# Reshaping a nanobody against a PRD domain protein

A histidine on a helix, with a threonine beside it and leucines nearby, gives this site its character: a side chain that can hydrogen-bond, set on a partly greasy surface. The target is a PRD domain protein (TIGR03582 family) from Dielma fastidiosa, possibly just one domain of it, and the binder is a nanobody. Nothing was tested at the bench, so every structure and outcome here is a prediction.

Target: MKLKYLDTILNNSDVSAEVSEEIVRCMKQVDEKLKQLKIEFSDENAEMVFTNHLVALTKRILSKEFIPDLDDSLMEGVSLQAMQLSEELVKDLFESHGCEVNKSELFLVATHIQLYLENRKDGKNNE

Starting nanobody: DVQLVESGGGLVQPGGSLRLSCAASESIFRINFNAWYRQGPGEQRELVAVIIPGGRPKYADSVKGRFTISRDNAKNMVYLLMSNLRPEDTAVYYCNRLPGKPWGQGTQVTVSS

Predicted starting complex, target first:
């Protein structure tokens, strides 16, 4: 995750200083989990998009205003591994803020992890 | 800050088609998660189409097979082609990226006989 981009992301955001500080704390915890799971994006654009998504997810968790439930057809195309890694990555983010893990939000995180997994292999199907 | 402006809505008959456009005010560099949402009268805003990381489109069941999302990076445009429209598709349609940006005004689609 690109922690060095947090200042830019948060400066372009309409959040209070208190919310901004909590988001930074959350992103540092998620980054530690990424390191433990050995998830390293090779594509800088994919990493930036993922970082933006995690900030946006954290905002939704703090406000308790989640995305609408996704239809089953939207929930296709990610591996079990991508879903499992995503849950490990963000479960504590939800629970430490009094939220149950939202399956639709988890799926969106998993689409980024699935792209990482596909790009980590022989690298032929990125972007 | 990138601004996204919706257009292309209107009044159509059931079974008709419309193409919605979403114009970006700046380069859509790093825009890889583009979506269309809609909000009907008295309803919550719902996701109807999204381009996920890697460029693959995904659709809500209610619009699958009828709507097509696409992106033109050279023109900084995202589109929603809607076909075989039904009265229940009547809504204000919004485009967006990752959350954290304010919603635009949207574009009204009305499907009525």
């Amino acid at each position: 995750m690109k922690l060095k981009y947090l200042d830019t992301i948060l400066n372009n955001s309409d959040v209070s200083a208190e919310v901004s500080e909590e988001i930074v704390r959350c992103m540092k915890q998620v980054d530690e989990k990424l390191k433990q799971l050995k998830i390293e994006f090779s594509d800088e654009n994919a990493e930036m998009v993922f970082t933006n998504h995690l900030v946006a997810l954290t905002k939704r968790i703090l406000s308790k205003e989640f995305i609408p439930d996704l239809d089953d057809s939207l929930m296709e195309g990610v591996s079990l591994q991508a879903m499992q890694l995503s849950e490990e990555l963000v479960k504590d983010l939800f629970e430490s803020h009094g939220c149950e893990v939202n399956k639709s939000e988890l799926f969106l995180v998993a689409t980024h992890i699935q792209l990482y997994l596909e790009n980590r292999k022989d690298g032929k199907n990125n972007e | 800050d990138v601004q996204l402006v919706e257009s292309g809505g209107g009044l159509v008959q059931p079974g008709g088609s419309l193409r919605l456009s979403c114009a970006a005010s700046e380069s859509i560099f790093r825009i890889n998660f583009n979506a269309w949402y809609r909000q009907g009268p008295g309803e919550q805003r719902e996701l109807v189409a999204v381009i996920i990381p890697g460029g693959r489109p995904k659709y809500a069941d209610s619009v699958k097979g009828r709507f097509t999302i696409s992106r033109d990076n050279a023109k900084n445009m995202v589109y929603l082609l809607m076909s075989n429209l039904r009265p229940e598709d009547t809504a204000v349609y919004y485009c967006n990226r990752l959350p954290g940006k304010p919603w635009g005004q949207g574009t009204q689609v009305t499907v009525s006989s």

Numbering is sequential along each chain, with no antibody scheme. Each trial mutated the incumbent, the best design so far. Mutated residues belong to the nanobody, and the residues they touch to the target.

Trial 1. R30E+G54A+L98N changed all three CDRs. Arg30 had packed against the target's Met48, while Gly54 grazed Leu115 and Leu98 grazed Asn52. The predicted verdict was a loss. No reliable pose emerged, leaving the cause open.

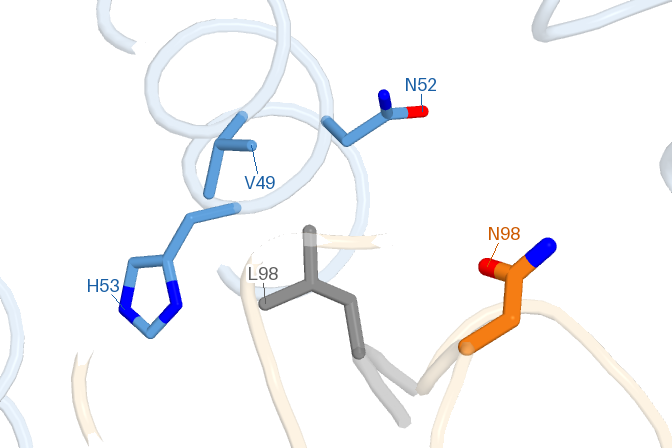
L98N overlaid on the earlier pose, with the old side chain gray, the new one orange and target Val49, Asn52 and His53 blue. Here and below, any dashes link polar atoms that lie close in one sampled model; the discussion ignores those that don't recur across predictions.

Trial 2. V50W+P53V+R56H altered CDR2, where Pro53 rested on the target's Thr111, His112 and Leu115. Val50 brushed Leu74, and Arg56 brushed Gly77, Gln114 and Glu118. The set disfavored predicted binding, and the complex could not be modelled with confidence. Added bulk or the loss of a rigid proline may have disturbed the loop.

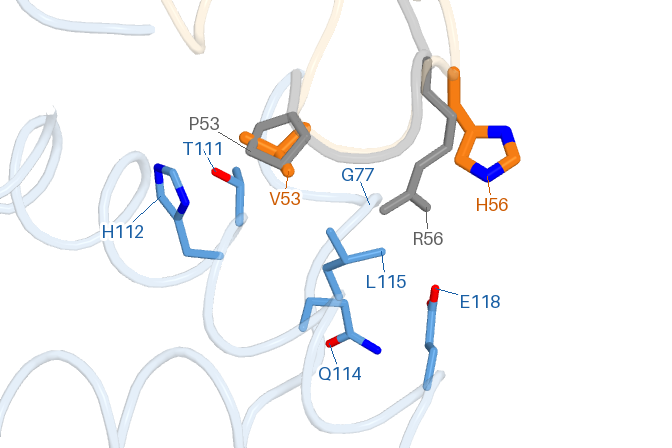
P53V and R56H with target Gly77, Thr111, His112, Gln114, Leu115 and Glu118.

Trial 3. R56Q+K58N removed two positive charges from CDR2. Arg56 had only light contacts, while Lys58 hydrogen-bonded to the backbone of the target's Glu76. The variant performed worse than the incumbent in prediction. Its placement was uncertain, so neither mutation could be singled out.

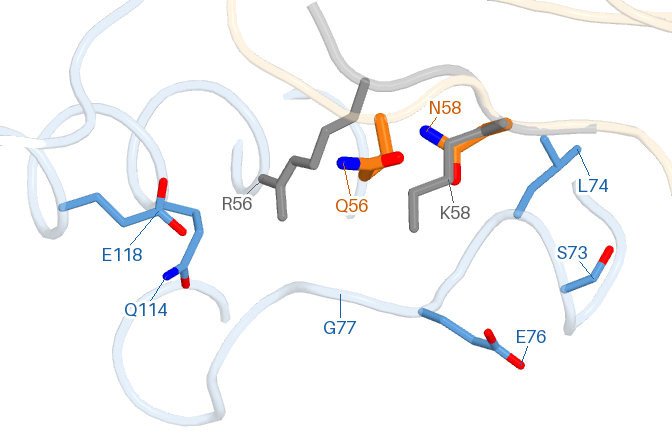
K58N and R56Q overlaid on the earlier pose, with target Leu74, Glu76, Gly77 and Glu118.

Trial 4. I28F+I31L replaced two CDR1 isoleucines, neither in steady contact with the target. With these in place, the nanobody was predicted to bind far better, and it became the incumbent. Leu31 packed on the target's Val49 and made a backbone hydrogen bond to Asn52, while the binder's Phe33 gained contact with His112. Leucine, branching farther from the backbone, may have seated the loop better. Phe28 made no lasting contact but could have helped indirectly.

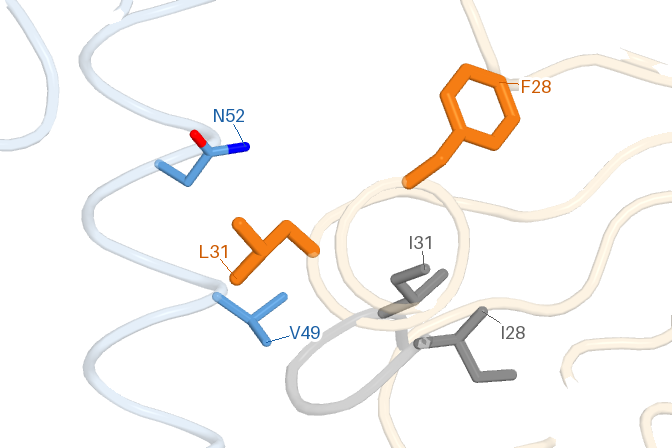
I31L and I28F with target Val49 and Asn52.

Trial 5. I52L+G54N changed CDR2 where Ile52 packed on the target's Thr111 and Gly54 skimmed Leu115. Predicted affinity worsened sharply, with no dependable pose. The loop may have needed isoleucine's shape or glycine's backbone freedom.

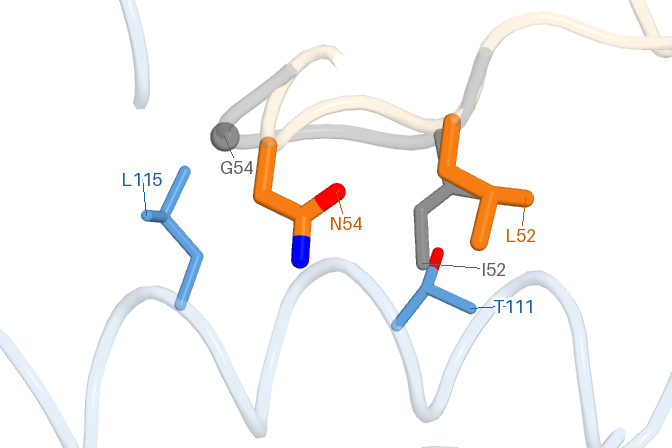
I52L and G54N with target Thr111 and Leu115.

Trial 6. L31M+N32K+P53T replaced Leu31, which held the target's Val49 and Asn52; Asn32, which grazed Asn52; and Pro53, which lay on Thr111 and His112. Modelled affinity fell steeply, and no convincing complex formed. Disturbing two packing residues at once was a plausible cause.

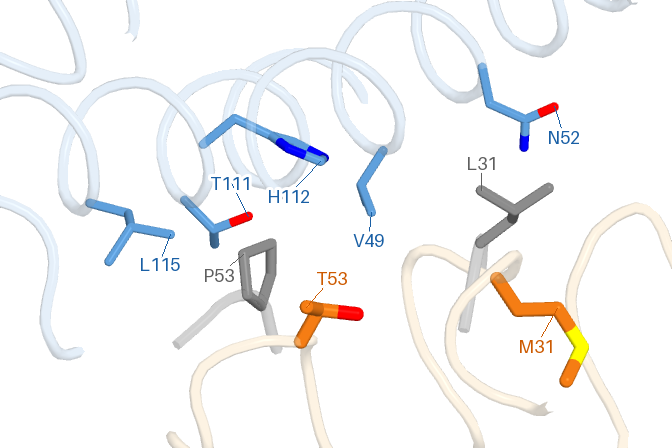
P53T and L31M overlaid on the earlier pose, with target Val49, Asn52, Thr111 and His112.

Trial 7. R30Q+F33W+L98T changed Phe33 and Leu98, which both packed on the target's Leu108, with Phe33 also on His112. Arg30 lightly touched Asn45 and Val49. The computed verdict was a large loss. The pose was unresolved, but reshaping both partners of Leu108 may have spoiled a hydrophobic fit.

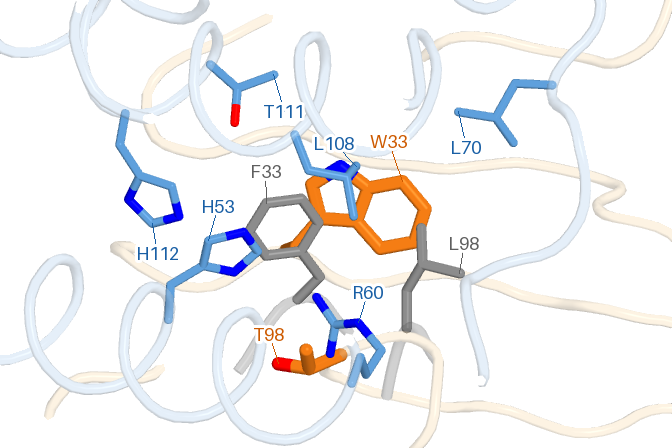
F33W and L98T with target His53, Leu108, Thr111 and His112.

Trial 8. L31G+F33S+P99L replaced Leu31 at the target's Val49 and Asn52, Phe33 at Leu108 and His112, and CDR3's Pro99 at Arg60 and Ile67. This strongly disfavored predicted binding and left no trustworthy pose. Glycine and serine probably offered too little surface for packing.

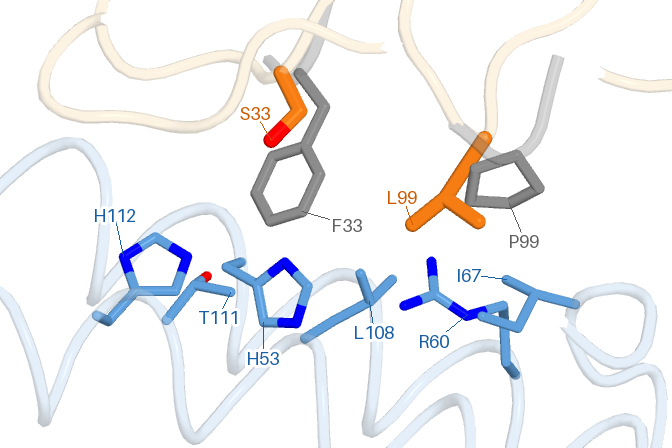
P99L and F33S overlaid on the earlier pose, with target Arg60, Ile67, Leu108 and His112.

Trial 9. F33Y+R56W+Y59E added a hydroxyl to the ring on the target's Leu108 and His112 and changed two CDR2 residues. Arg56 had hydrogen-bonded to Gly77's backbone and formed a salt bridge with Glu118, while Tyr59's backbone bonded to Ser73. The variant performed far worse than the incumbent in prediction. Without a credible pose, the blame could not be divided.

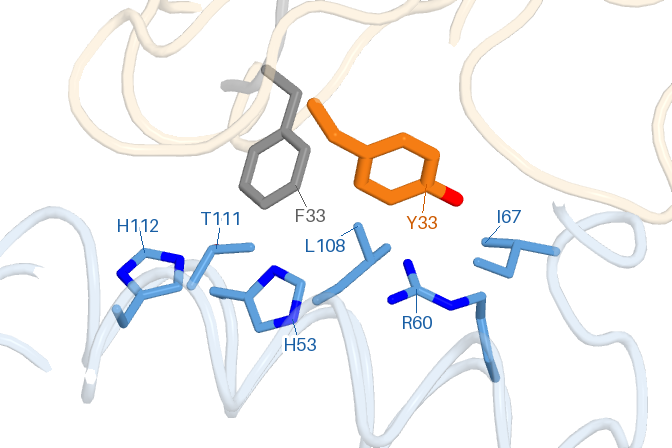
F33Y with target His53, Leu108, Thr111 and His112.

Trial 10. I52L+L98I swapped isomers at Ile52, on the target's Thr111, and Leu98, on Leu108. The nanobody was expected to bind far worse and could not be placed reliably. Size and hydrophobicity were unchanged, which suggests that branching mattered at one or both positions.

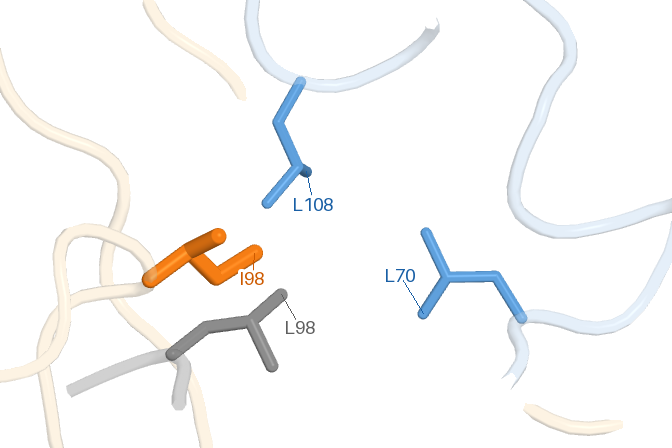
L98I with target Leu70 and Leu108.

Trial 11. F33Q+K58N+P99D replaced Phe33 on the target's Leu108 and His112, Lys58 on Leu74 and the Glu76 backbone, and Pro99 on Arg60 and Ile67. Predicted affinity improved, making this the incumbent. In a shifted pose, Gln33 hydrogen-bonded to the target's His53 and His112, and Asn58 to the backbones of Leu74 and Glu76. Asp99's backbone bonded to Asn52, while Leu31 lost that bond and Phe28 settled on Asn45 and Met48. Amides plausibly suited these polar partners, although K58N had lost in different company in trial 3.

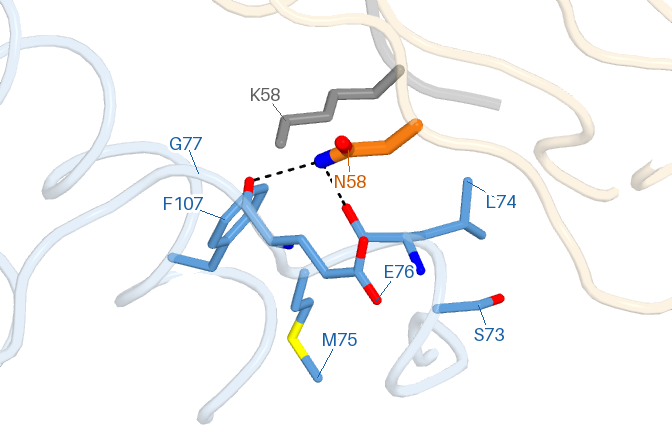
K58N with target Ser73, Leu74, Met75, Glu76 and Gly77.

Trial 12. Q33R+N58L replaced both amides: Gln33 at the target's His53 and His112, and Asn58 at Leu74 and Glu76. Computed affinity slipped. Arg33 kept the histidine bonds and added packing on Leu108 and Thr111. Leu58 lay on Leu74 and Gly77, but its hydrocarbon side chain could not bond to their backbone, a likely cost. The binder's Pro53 also left Thr111.

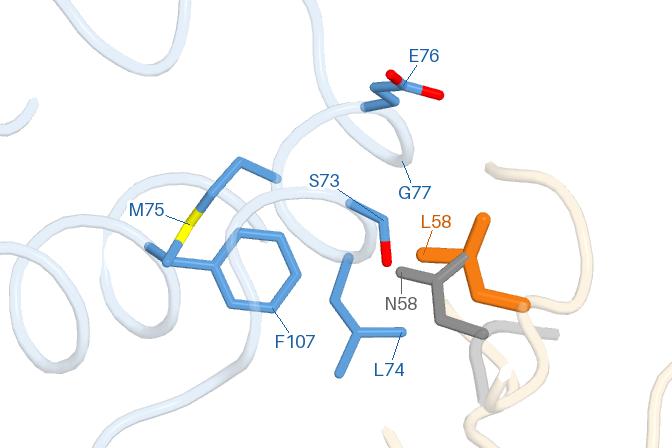
N58L with target Leu74, Glu76 and Gly77.

Trial 13. R30I+R56T+D99P changed Arg30, which had no steady contact; Arg56, now salt-bridged to the target's Glu76 and packed on Gly77; and Asp99, whose backbone bonded to Asn52. The predicted verdict was a heavy loss, with no settled pose. Threonine could not form a salt bridge and proline lacks a backbone NH, so either may have contributed.

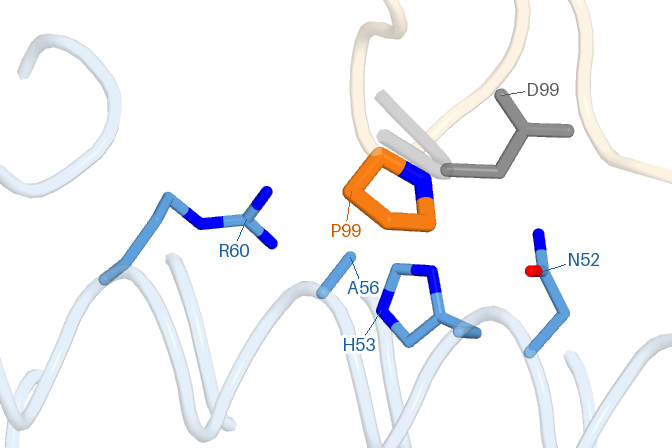
D99P overlaid on the earlier pose, with target Asn52, His53, Ala56 and Arg60.

Trial 14. N32L+V50I changed Asn32, which packed on the target's Val49, and Val50, which grazed Leu74. The influence on predicted binding was about neutral, and the incumbent stayed. Leu32 still packed on Val49, and Ile50 only brushed Leu74 and Leu108. The extra hydrocarbon apparently found little to do.

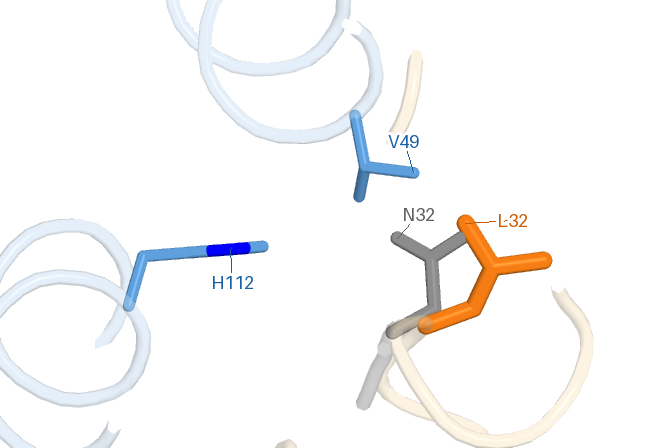
N32L with target Val49 and His112.

Trial 15. Q33Y+R56W put aromatics in place of Gln33, bonded to the target's His53 and His112, and Arg56, on Glu76 and Gly77. The variant performed better in prediction and became the incumbent. The pose shifted. Tyr33 packed on the target's His53 and Leu108 and hydrogen-bonded to Thr111, His112 and Leu108's backbone. Trp56 bonded to Glu76's backbone and spread across Gly77, Val78, Thr111, Gln114 and Leu115, while Asp99 gained a salt bridge with Arg60. Rings that can also hydrogen-bond probably suited this mixed surface. The same pair had lost in trial 9, so Y59E or the earlier background likely mattered there.

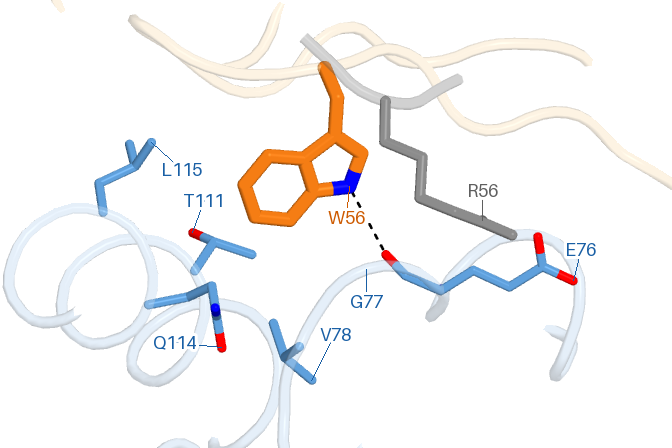
R56W with target Glu76, Gly77, Val78, Thr111, Gln114 and Leu115.

Trial 16. L31R+I52L+L98F replaced Leu31 on the target's Val49 and Asn52, Ile52 on Thr111, and Leu98 on Leu108. The nanobody was predicted to bind far worse. Leu52 added packing on Phe107 and Phe98 a backbone bond to Arg60, but Arg31 only skimmed Asn45 and Val49. As the pose moved, Trp56 lost its Glu76 bond and Val78 contact. Those losses seemingly outweighed the additions.

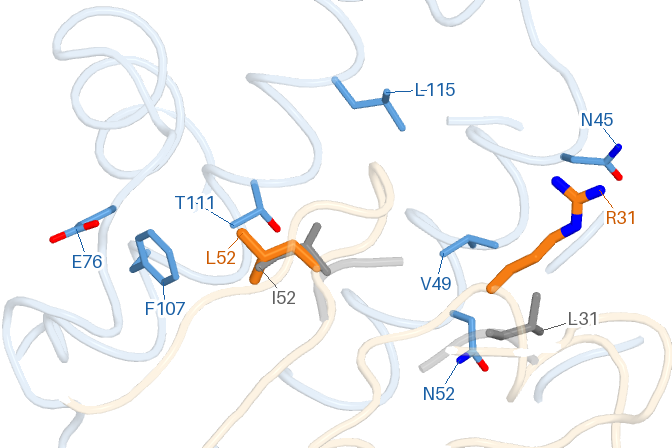
L31R and I52L with target Asn45, Val49, Asn52, Phe107 and Thr111.

Trial 17. N32S+W56N shrank Asn32, which grazed the target's Asn52, and Trp56, which spanned from Glu76 to Leu115. Predicted affinity worsened greatly. Ser32 merely brushed Val49 and Asn56 brushed Gly77, and the shifted pose lost the salt bridge from Asp99 to the target's Arg60. Removing the broad indole ring was the likelier cause.

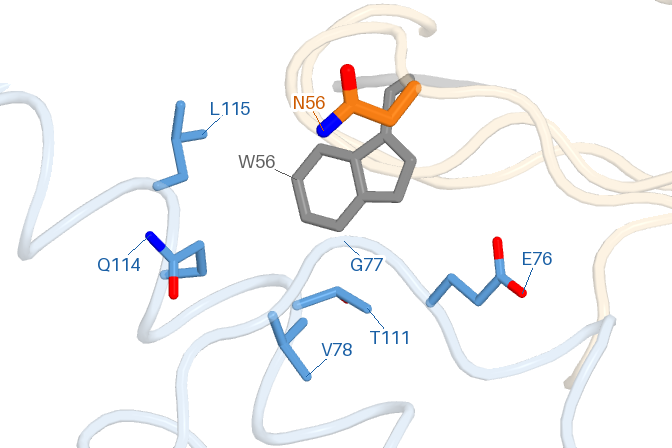
W56N with target Glu76, Gly77, Val78, Thr111, Gln114 and Leu115.

Trial 18. N32F+W56Q changed the same lightly touching Asn32 and broadly packed Trp56. Modelled affinity dropped. Phe32 packed on the target's Val49, but Gln56 kept only Gly77. The pose shifted, costing Tyr33 its packing on His53 and its bond to Leu108's backbone. An amide again seemed too small to stand in for tryptophan, though position 32 changed both times.

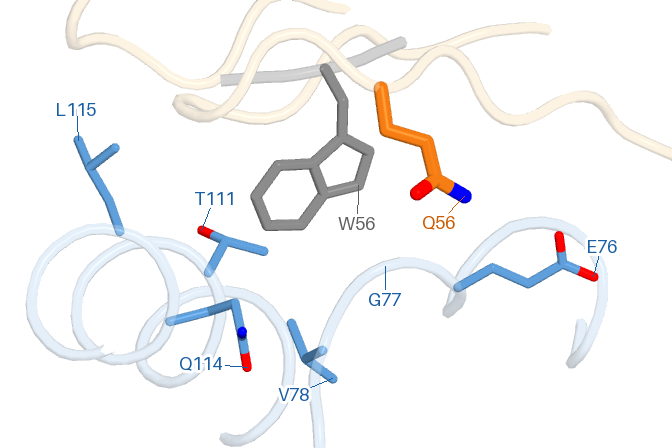
W56Q with target Glu76, Gly77, Val78, Thr111, Gln114 and Leu115.

The best design came from trial 15 and carried I28F+I31L+F33Y+R56W+K58N+P99D. It was predicted to bind far better than the start, with a confidently modelled interface.

Final nanobody: DVQLVESGGGLVQPGGSLRLSCAASESFFRLNYNAWYRQGPGEQRELVAVIIPGGWPNYADSVKGRFTISRDNAKNMVYLLMSNLRPEDTAVYYCNRLDGKPWGQGTQVTVSS

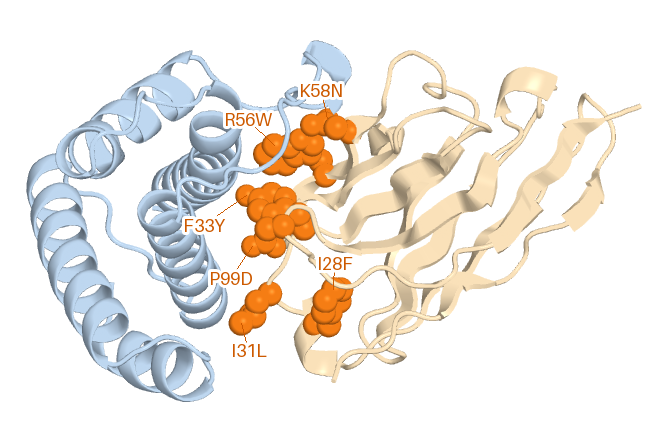
The final complex, target pale blue and binder pale orange, with side chains that differ from the start as orange spheres.

For this target, the predictions favor aromatics that can also hydrogen-bond: the binder's Tyr33 among the target's His53, Leu108, Thr111 and His112, and Trp56 between the Glu76 loop and the Leu115 helix. They favor a small amide, Asn58, along the backbone of the target's Leu74 and Glu76, and an acid, Asp99, facing Arg60. Hydrophobic support came from the binder's Leu31 and Pro53 on Val49, Ile52 on Thr111, and Leu98 on Leu108. The unchanged Tyr59 held the target's Ser73 through its backbone, while Lys64 and Lys101 paired with the target's Glu76 and Glu65.

The predictions argue against shrinking Trp56, making position 58 purely hydrophobic, or replacing Leu31, Ile52, Pro53, Tyr59 or Leu98, even with an isomer. Every trial changed several residues, so these preferences are inferences drawn from combinations.